# Nanobody mutations against a Salinivirgaceae phosphohistidine phosphatase

The target is a phosphohistidine phosphatase from Salinivirgaceae.

Target sequence: MKRLVLVRHGKADQSGLVDNDFERTLIKKGQKDARFIAGVLKDQGLKPDLLITSDAFRAFETAKIFADILGYNPDKILKEHFLYDGYTTGQLIDFIAQQAGTSETIFVFGHNPFISQSGIRLSKNFHQSFPTSGCLGLKFDHENWNVDPGTGEIDFFEFPKKYM

Starting nanobody, numbered sequentially along the chain: EVQLVESGGGLVQPGGSLRLSCAASGFTISDFAMAWFRQAPGKEREFVAESYDPDDTDYGASVVGRFTMSRDDSKNTVYLQMNSLRAEDTAVYYCAALDKYDKLAEEWYWGQGTLVTVSS

Co-folded model of the target and the binder:
């Protein structure tokens, strides 16, 4: 049983977009929402074996918040620039299969539209765009991470407005 | 009937600016993430910009800093302001919508596109 958790970064500052999109950081609301959602996942008993994140500041900050709440060593977080630049779902799965080792639960932190597109293409029936701090959990009945697109069972879809 | 209608395409010189509009009908854009994509001849469709909410916009790496997307939910319309245009920005530009709440049974709704040509 392989579990993939797709996470869109928390709400970020829009004021510096023109020259510093890569370096946009989370606003207080984004930090709070990320902590809250990571807490929801902790209460469900999730333990990440591997965190992979876009190296954009807002995604890495979100991953660090999740690492703290879920008890994962932040120095072990993998940062990958392609998660910022853009990718196909097949490229994402190929990368995961190369990095996974013995991992059973993997978190990927990224951006729209690619994170939403991967959720849609990997799942049996997910058809939504991710809000910030949105988290989709997919389960695959596979021995390895070369999972078949369209076969992921939705375990959960958690997002801040769900609790408001 | 769900429709997205792009407008504002045309011929523009390198370094110039152009503003695209996308009028939506048959649905309320506040329930959707709205996006711009483009496709140059012989290439795959490329992400340009997406607005989940008016204050939540992401850009493709090739256009960030040059393009600005906005949405006016009261007019059911989205916009793409394109500045500092280059020859490689030549493409058909498509407006797209993705449901936030899984209310419609489709992945993405697409417009018919509007052509932008950047040429001296």

All structures and changes in binding described here are computed, and none has been checked by experiment.

## Step 1: tyrosine 59 to valine

The binder's Tyr59, in CDR2, has no lasting contact with the target. With valine there, the design underperforms the start by a wide margin in silico. Val59 makes no lasting contact either, but the interface shifts: binder Asp55 loses its salt bridge to target Lys11, and some packing on target Pro113 and Phe114 disappears. New salt bridges to target Arg8 and Lys161 do not compensate. The tyrosine may support the shape of CDR2.

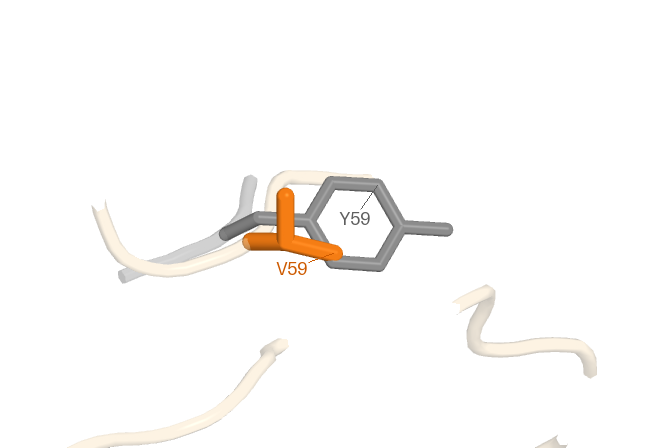
Tyrosine 59 to valine, with the old binder overlaid on the new pose, the old side chain gray and the new one orange; target residues, blue in the close-ups, are too distant to appear here. Throughout, dashed lines are the polar contacts of just the one model drawn; some don't hold up in repeat predictions, and the text doesn't count them.

## Step 2: glutamate 50 to arginine

Glu50, in the binder's CDR2, hydrogen-bonds to target Asn112 and Ser129 and rests against Asn112 and Pro113. Computed binding goes down sharply with arginine, and no reliable bound arrangement emerges. A longer, positive side chain probably cannot replace the carboxylate as a hydrogen-bond acceptor.

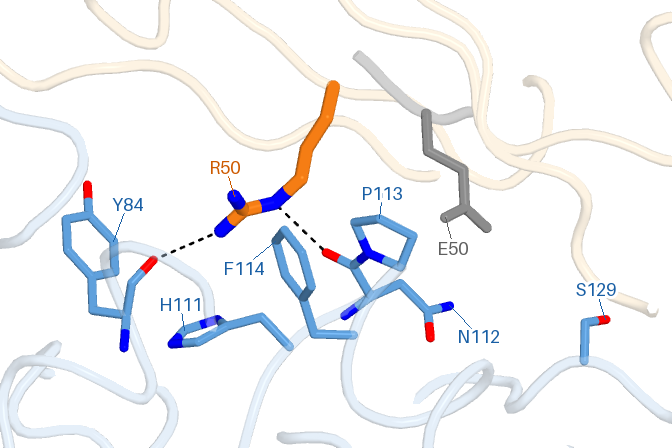
Glutamate 50 to arginine, with target Tyr84, His111, Asn112, Pro113, Phe114 and Ser129.

## Step 3: glutamate 50 to glutamine

This mutation keeps the size of binder Glu50, the partner of target Asn112 and Ser129, but removes its charge. It comes out behind in the prediction. Gln50 still lies against target Asn112 and Pro113, yet both hydrogen bonds vanish, as does one from binder Lys100 to target Gln128. Shape alone appears insufficient here.

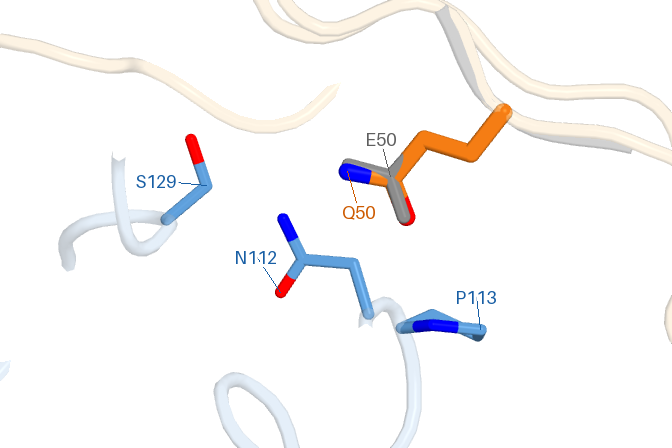
Glutamate 50 to glutamine, with target Asn112, Pro113 and Ser129.

## Step 4: tyrosine 52 to isoleucine

The binder's Tyr52, in CDR2, lies against target Ser129, Phe130 and Pro131. The isoleucine variant falls far behind in the prediction and cannot be placed on the target with confidence. A branched aliphatic side chain probably covers this stretch less well than a flat ring.

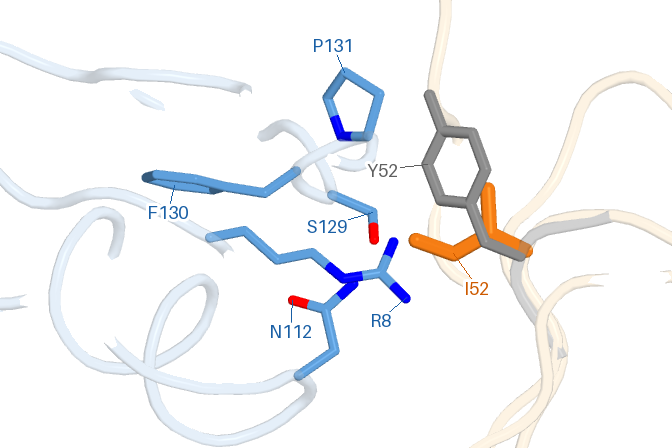
Tyrosine 52 to isoleucine, overlaid on the earlier design's pose, with target Arg8, Asn112, Ser129, Phe130 and Pro131.

## Step 5: leucine 98 to glycine

Leu98, in the binder's CDR3, nestles against target Ile120, Gln128 and Ser129. Glycine brings a large drop in computed binding and leaves the pose uncertain. Removing the side chain likely empties a hydrophobic contact and may also loosen the loop.

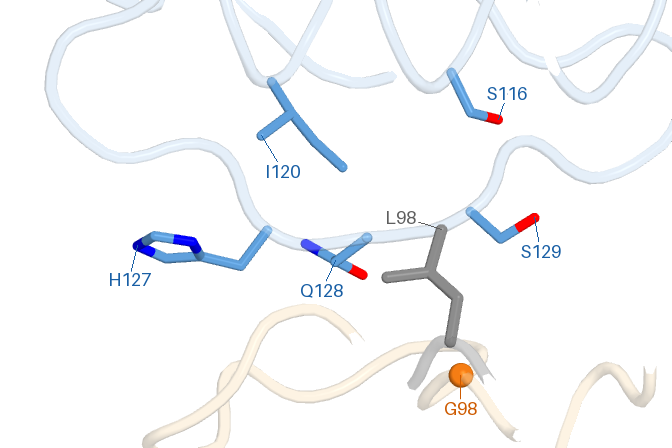
Leucine 98 to glycine, with target Ser116, Ile120, His127, Gln128 and Ser129.

## Step 6: aspartate 99 to histidine

Binder Asp99, in CDR3, forms a backbone-to-backbone hydrogen bond with target Ser129. Histidine underperforms in silico. It only grazes target Gln128 and Ser129, the backbone bond is gone, and binder Leu98 loses contact with target Ile120. Binder Asp58 gains a hydrogen bond to the backbone of target Asn112, but the bulky ring may keep CDR3 from sitting closely.

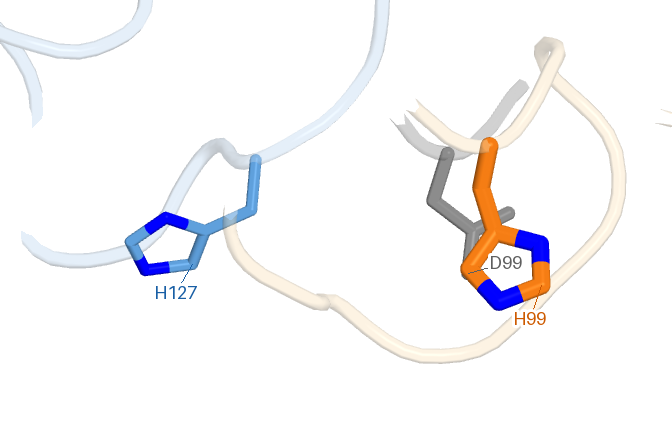
Aspartate 99 to histidine, with target His127.

## Step 7: aspartate 53 to tryptophan

The binder's Asp53, in CDR2, holds no persistent contact with the target. With tryptophan, computed binding goes down steeply and the model finds no dependable pose. Contacts do not explain this, though the large ring may crowd the interface or distort the loop.

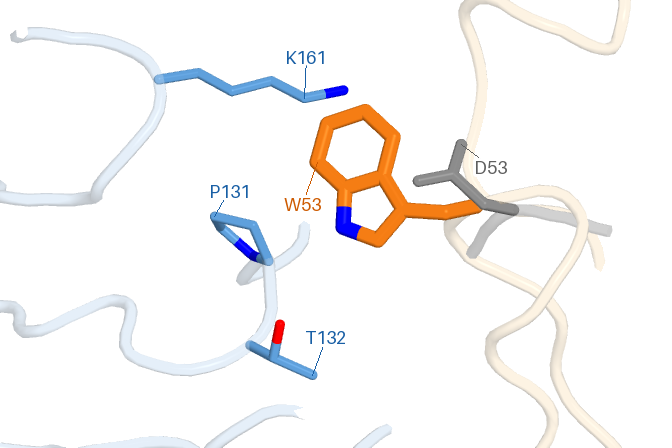
Aspartate 53 to tryptophan, overlaid on the earlier design's pose, with target Pro131, Thr132 and Lys161.

## Step 8: aspartate 55 to serine

Asp55, in the binder's CDR2, makes a salt bridge with target Lys11 and a backbone hydrogen bond to target Gln14. Serine comes out far behind in the prediction, with no well-defined placement. A neutral hydroxyl cannot form that salt bridge, which suggests the negative charge matters.

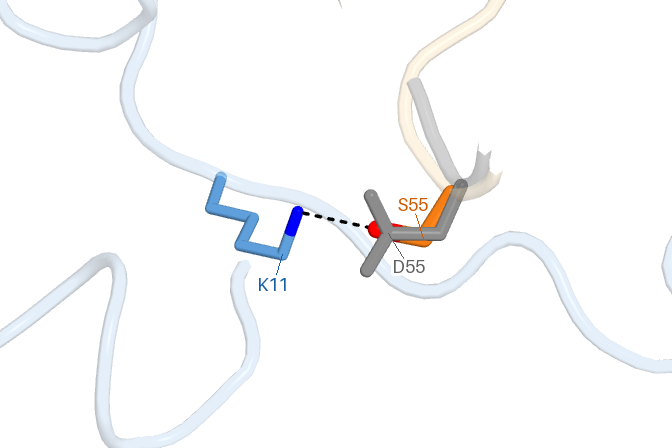
Aspartate 55 to serine, with target Lys11.

## Step 9: lysine 100 to aspartate

Binder Lys100, in CDR3, forms a backbone hydrogen bond with target Gln128. The charge reversal underperforms heavily in silico, and the pose becomes unreliable. A backbone contact does not readily account for this. Another acid between binder Asp99 and Asp102 might change the loop's conformation.

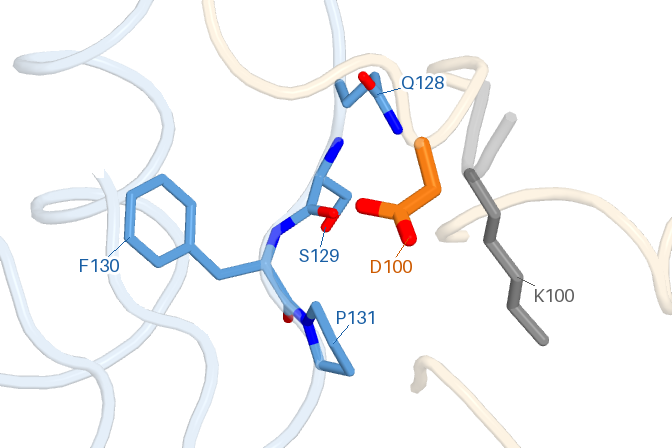
Lysine 100 to aspartate, overlaid on the earlier design's pose, with target Gln128, Ser129, Phe130 and Pro131.

## Step 10: aspartate 99 to glycine

This mutation removes the side chain of binder Asp99, whose backbone pairs with that of target Ser129. Computed binding goes up, and the variant replaces the starting design as the running best. Gly99 keeps the backbone bond, while binder Tyr101 now settles against target Pro131, Phe159 and Lys161. In exchange, binder Lys100 and Asp102 lose their contacts with target Gln128, and binder Glu50 leaves target Pro113. Glycine's small size and flexibility probably let CDR3 reseat itself in a way that neither aspartate nor histidine allows.

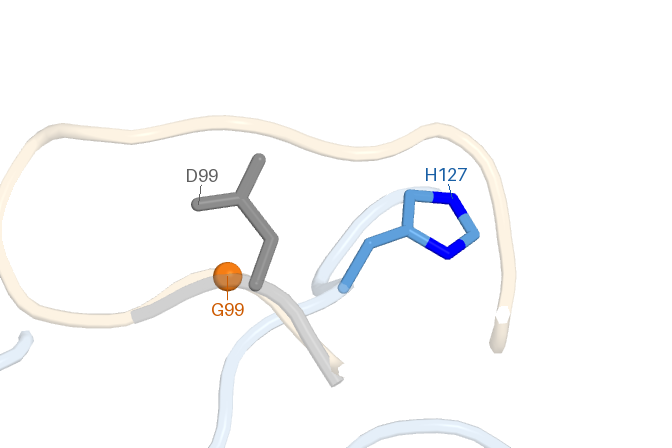
Aspartate 99 to glycine, with target His127.

## Step 11: tyrosine 52 to phenylalanine

On the Gly99 background, this mutation removes the hydroxyl from binder Tyr52, whose side chain covers target Ser129, Phe130 and Pro131. The variant outperforms the running best in silico and takes its place. Phe52 touches the same residues, so the contacts do not show the source of the gain. Together with the isoleucine result, this suggests that the ring matters, while the hydroxyl may be costly to bury.

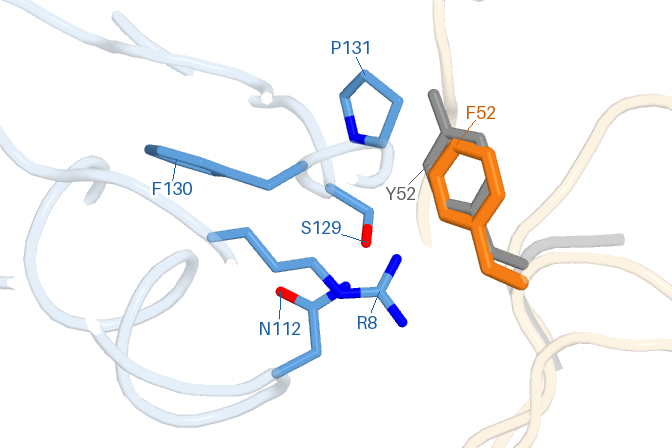
Tyrosine 52 to phenylalanine, with target Arg8, Asn112, Ser129, Phe130 and Pro131.

## Step 12: alanine 105 to valine

In the running best, now carrying Gly99 and Phe52, binder Ala105 in CDR3 only brushes target His127. Computed binding stays about level with valine, and the mutation is not carried forward. Val105 touches His127 just as lightly, so its extra methyl groups seem to find little to pack against.

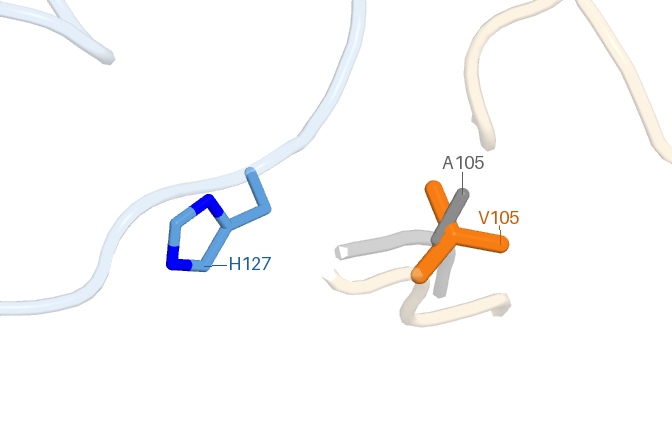
Alanine 105 to valine, with target His127.

## Step 13: glutamate 50 to threonine

Binder Glu50 still hydrogen-bonds to target Asn112 and Ser129 in the running best. Threonine comes out behind in the prediction. It stays against Asn112 but makes neither hydrogen bond. With the arginine and glutamine results, this points to a need for both glutamate's reach and its carboxylate.

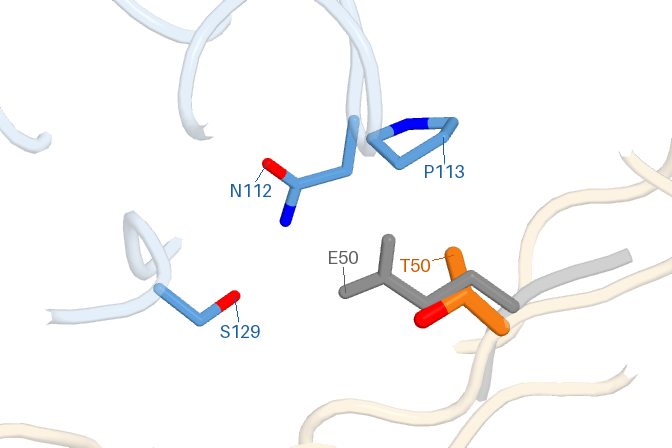
Glutamate 50 to threonine, with target Asn112, Pro113 and Ser129.

## Step 14: aspartate 58 to leucine

Asp58, in the binder's CDR2, forms salt bridges with target Arg8, Arg24 and Arg58. Leucine sends computed binding far down, and no trustworthy pose results. Clustered arginines are well suited to holding an anion, and a nonpolar side chain probably leaves their charge unbalanced.

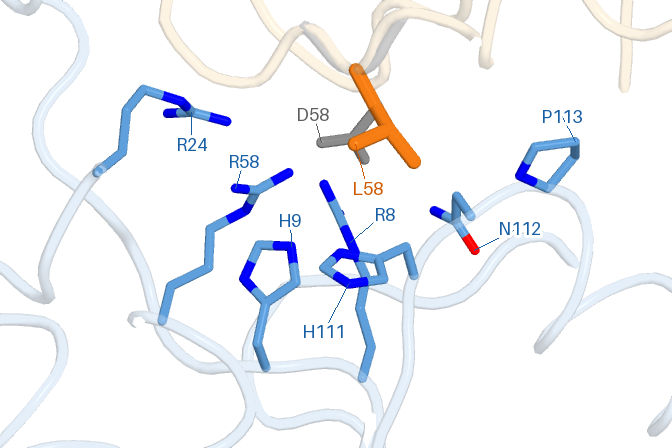
Aspartate 58 to leucine, overlaid on the earlier design's pose, with target Arg8, His9, Arg24, Arg58, His111, Asn112 and Pro113.

## Step 15: aspartate 56 to asparagine

The binder's Asp56, also in CDR2, forms a salt bridge with target Arg8. Asparagine greatly underperforms the running best in silico. Asn56 still reaches Arg8, but through a hydrogen bond alone. Because the two side chains are nearly the same size, the lost charge is the likely cause.

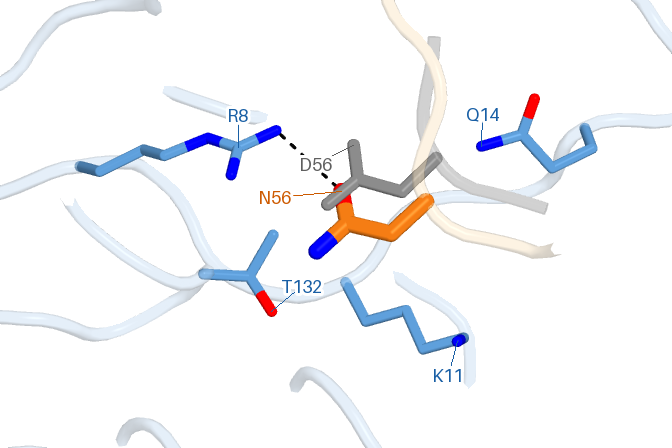
Aspartate 56 to asparagine, with target Arg8, Lys11, Gln14 and Thr132.

## Step 16: aspartate 56 to serine

Here a small hydroxyl side chain replaces the binder carboxylate that pairs with target Arg8. The prediction puts this variant far behind the running best. Ser56 hydrogen-bonds to Arg8, as asparagine does, again suggesting that a neutral partner is not enough.

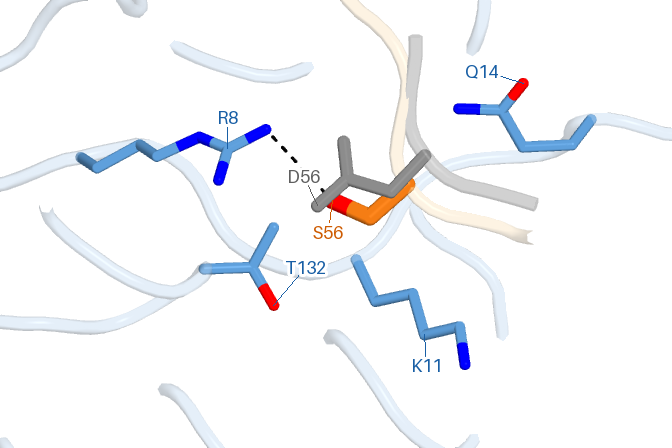
Aspartate 56 to serine, with target Arg8, Lys11, Gln14 and Thr132.

## Step 17: aspartate 56 to glutamate

This mutation lengthens the binder's acidic partner of target Arg8 by one methylene group. Computed binding goes down, though less than with the neutral replacements. Glu56 keeps the salt bridge, but binder Asp58 loses its bridge to target Arg58. The extra length probably displaces the neighboring acid, so both charge and geometry appear to count.

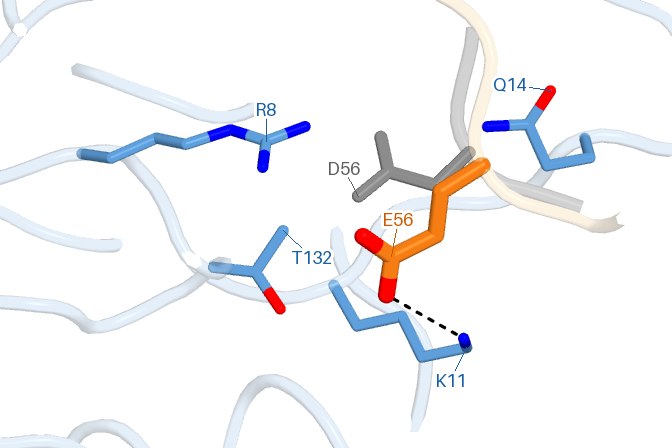
Aspartate 56 to glutamate, with target Arg8, Lys11, Gln14 and Thr132.

## The resulting design

The best design overall carries aspartate 99 to glycine and tyrosine 52 to phenylalanine. It comes out far ahead of the start in the prediction, and its interface is modelled with moderate confidence.

Final sequence: EVQLVESGGGLVQPGGSLRLSCAASGFTISDFAMAWFRQAPGKEREFVAESFDPDDTDYGASVVGRFTMSRDDSKNTVYLQMNSLRAEDTAVYYCAALGKYDKLAEEWYWGQGTLVTVSS

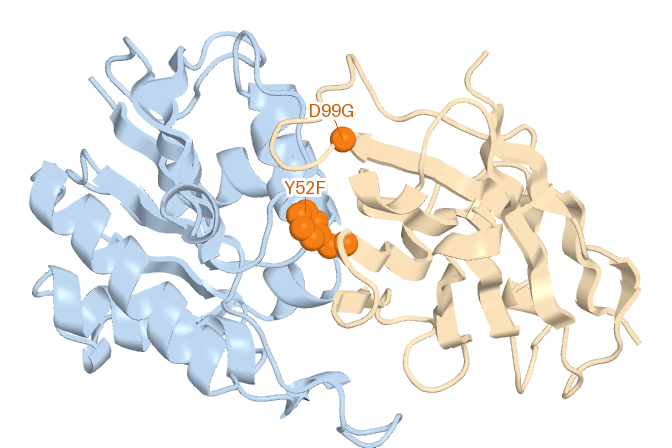
The whole final complex, with the target pale blue, the binder pale orange and the side chains that differ from the start as orange spheres.

## What the predictions favor for this target

The predictions favor acidic CDR2 side chains facing the target's basic residues: binder Asp55 for target Lys11, Asp56 for target Arg8, and Asp58 for target Arg8, Arg24 and Arg58. Binder Glu50 is preferred for hydrogen bonding to target Asn112 and Ser129.

Along target Ser129 to Pro131, they favor an aromatic ring at binder position 52, phenylalanine over tyrosine. In CDR3, they favor hydrophobic Leu98 against target Ile120, and glycine at 99, which keeps the backbone bond to target Ser129 while binder Tyr101 reaches target Pro131, Phe159 and Lys161. The binder's framework residues Phe37 and Phe47 also cover target Pro113, although neither was varied.

The changes to avoid in the binder, by these predictions, are neutralizing the interface acids, lengthening Asp56, removing the ring at 52 or the side chain at 98, and placing histidine at 99 or aspartate at 100. Tyr59 and Asp53 also merit caution, since replacing either sharply lowers computed binding even though neither holds a lasting contact with the target.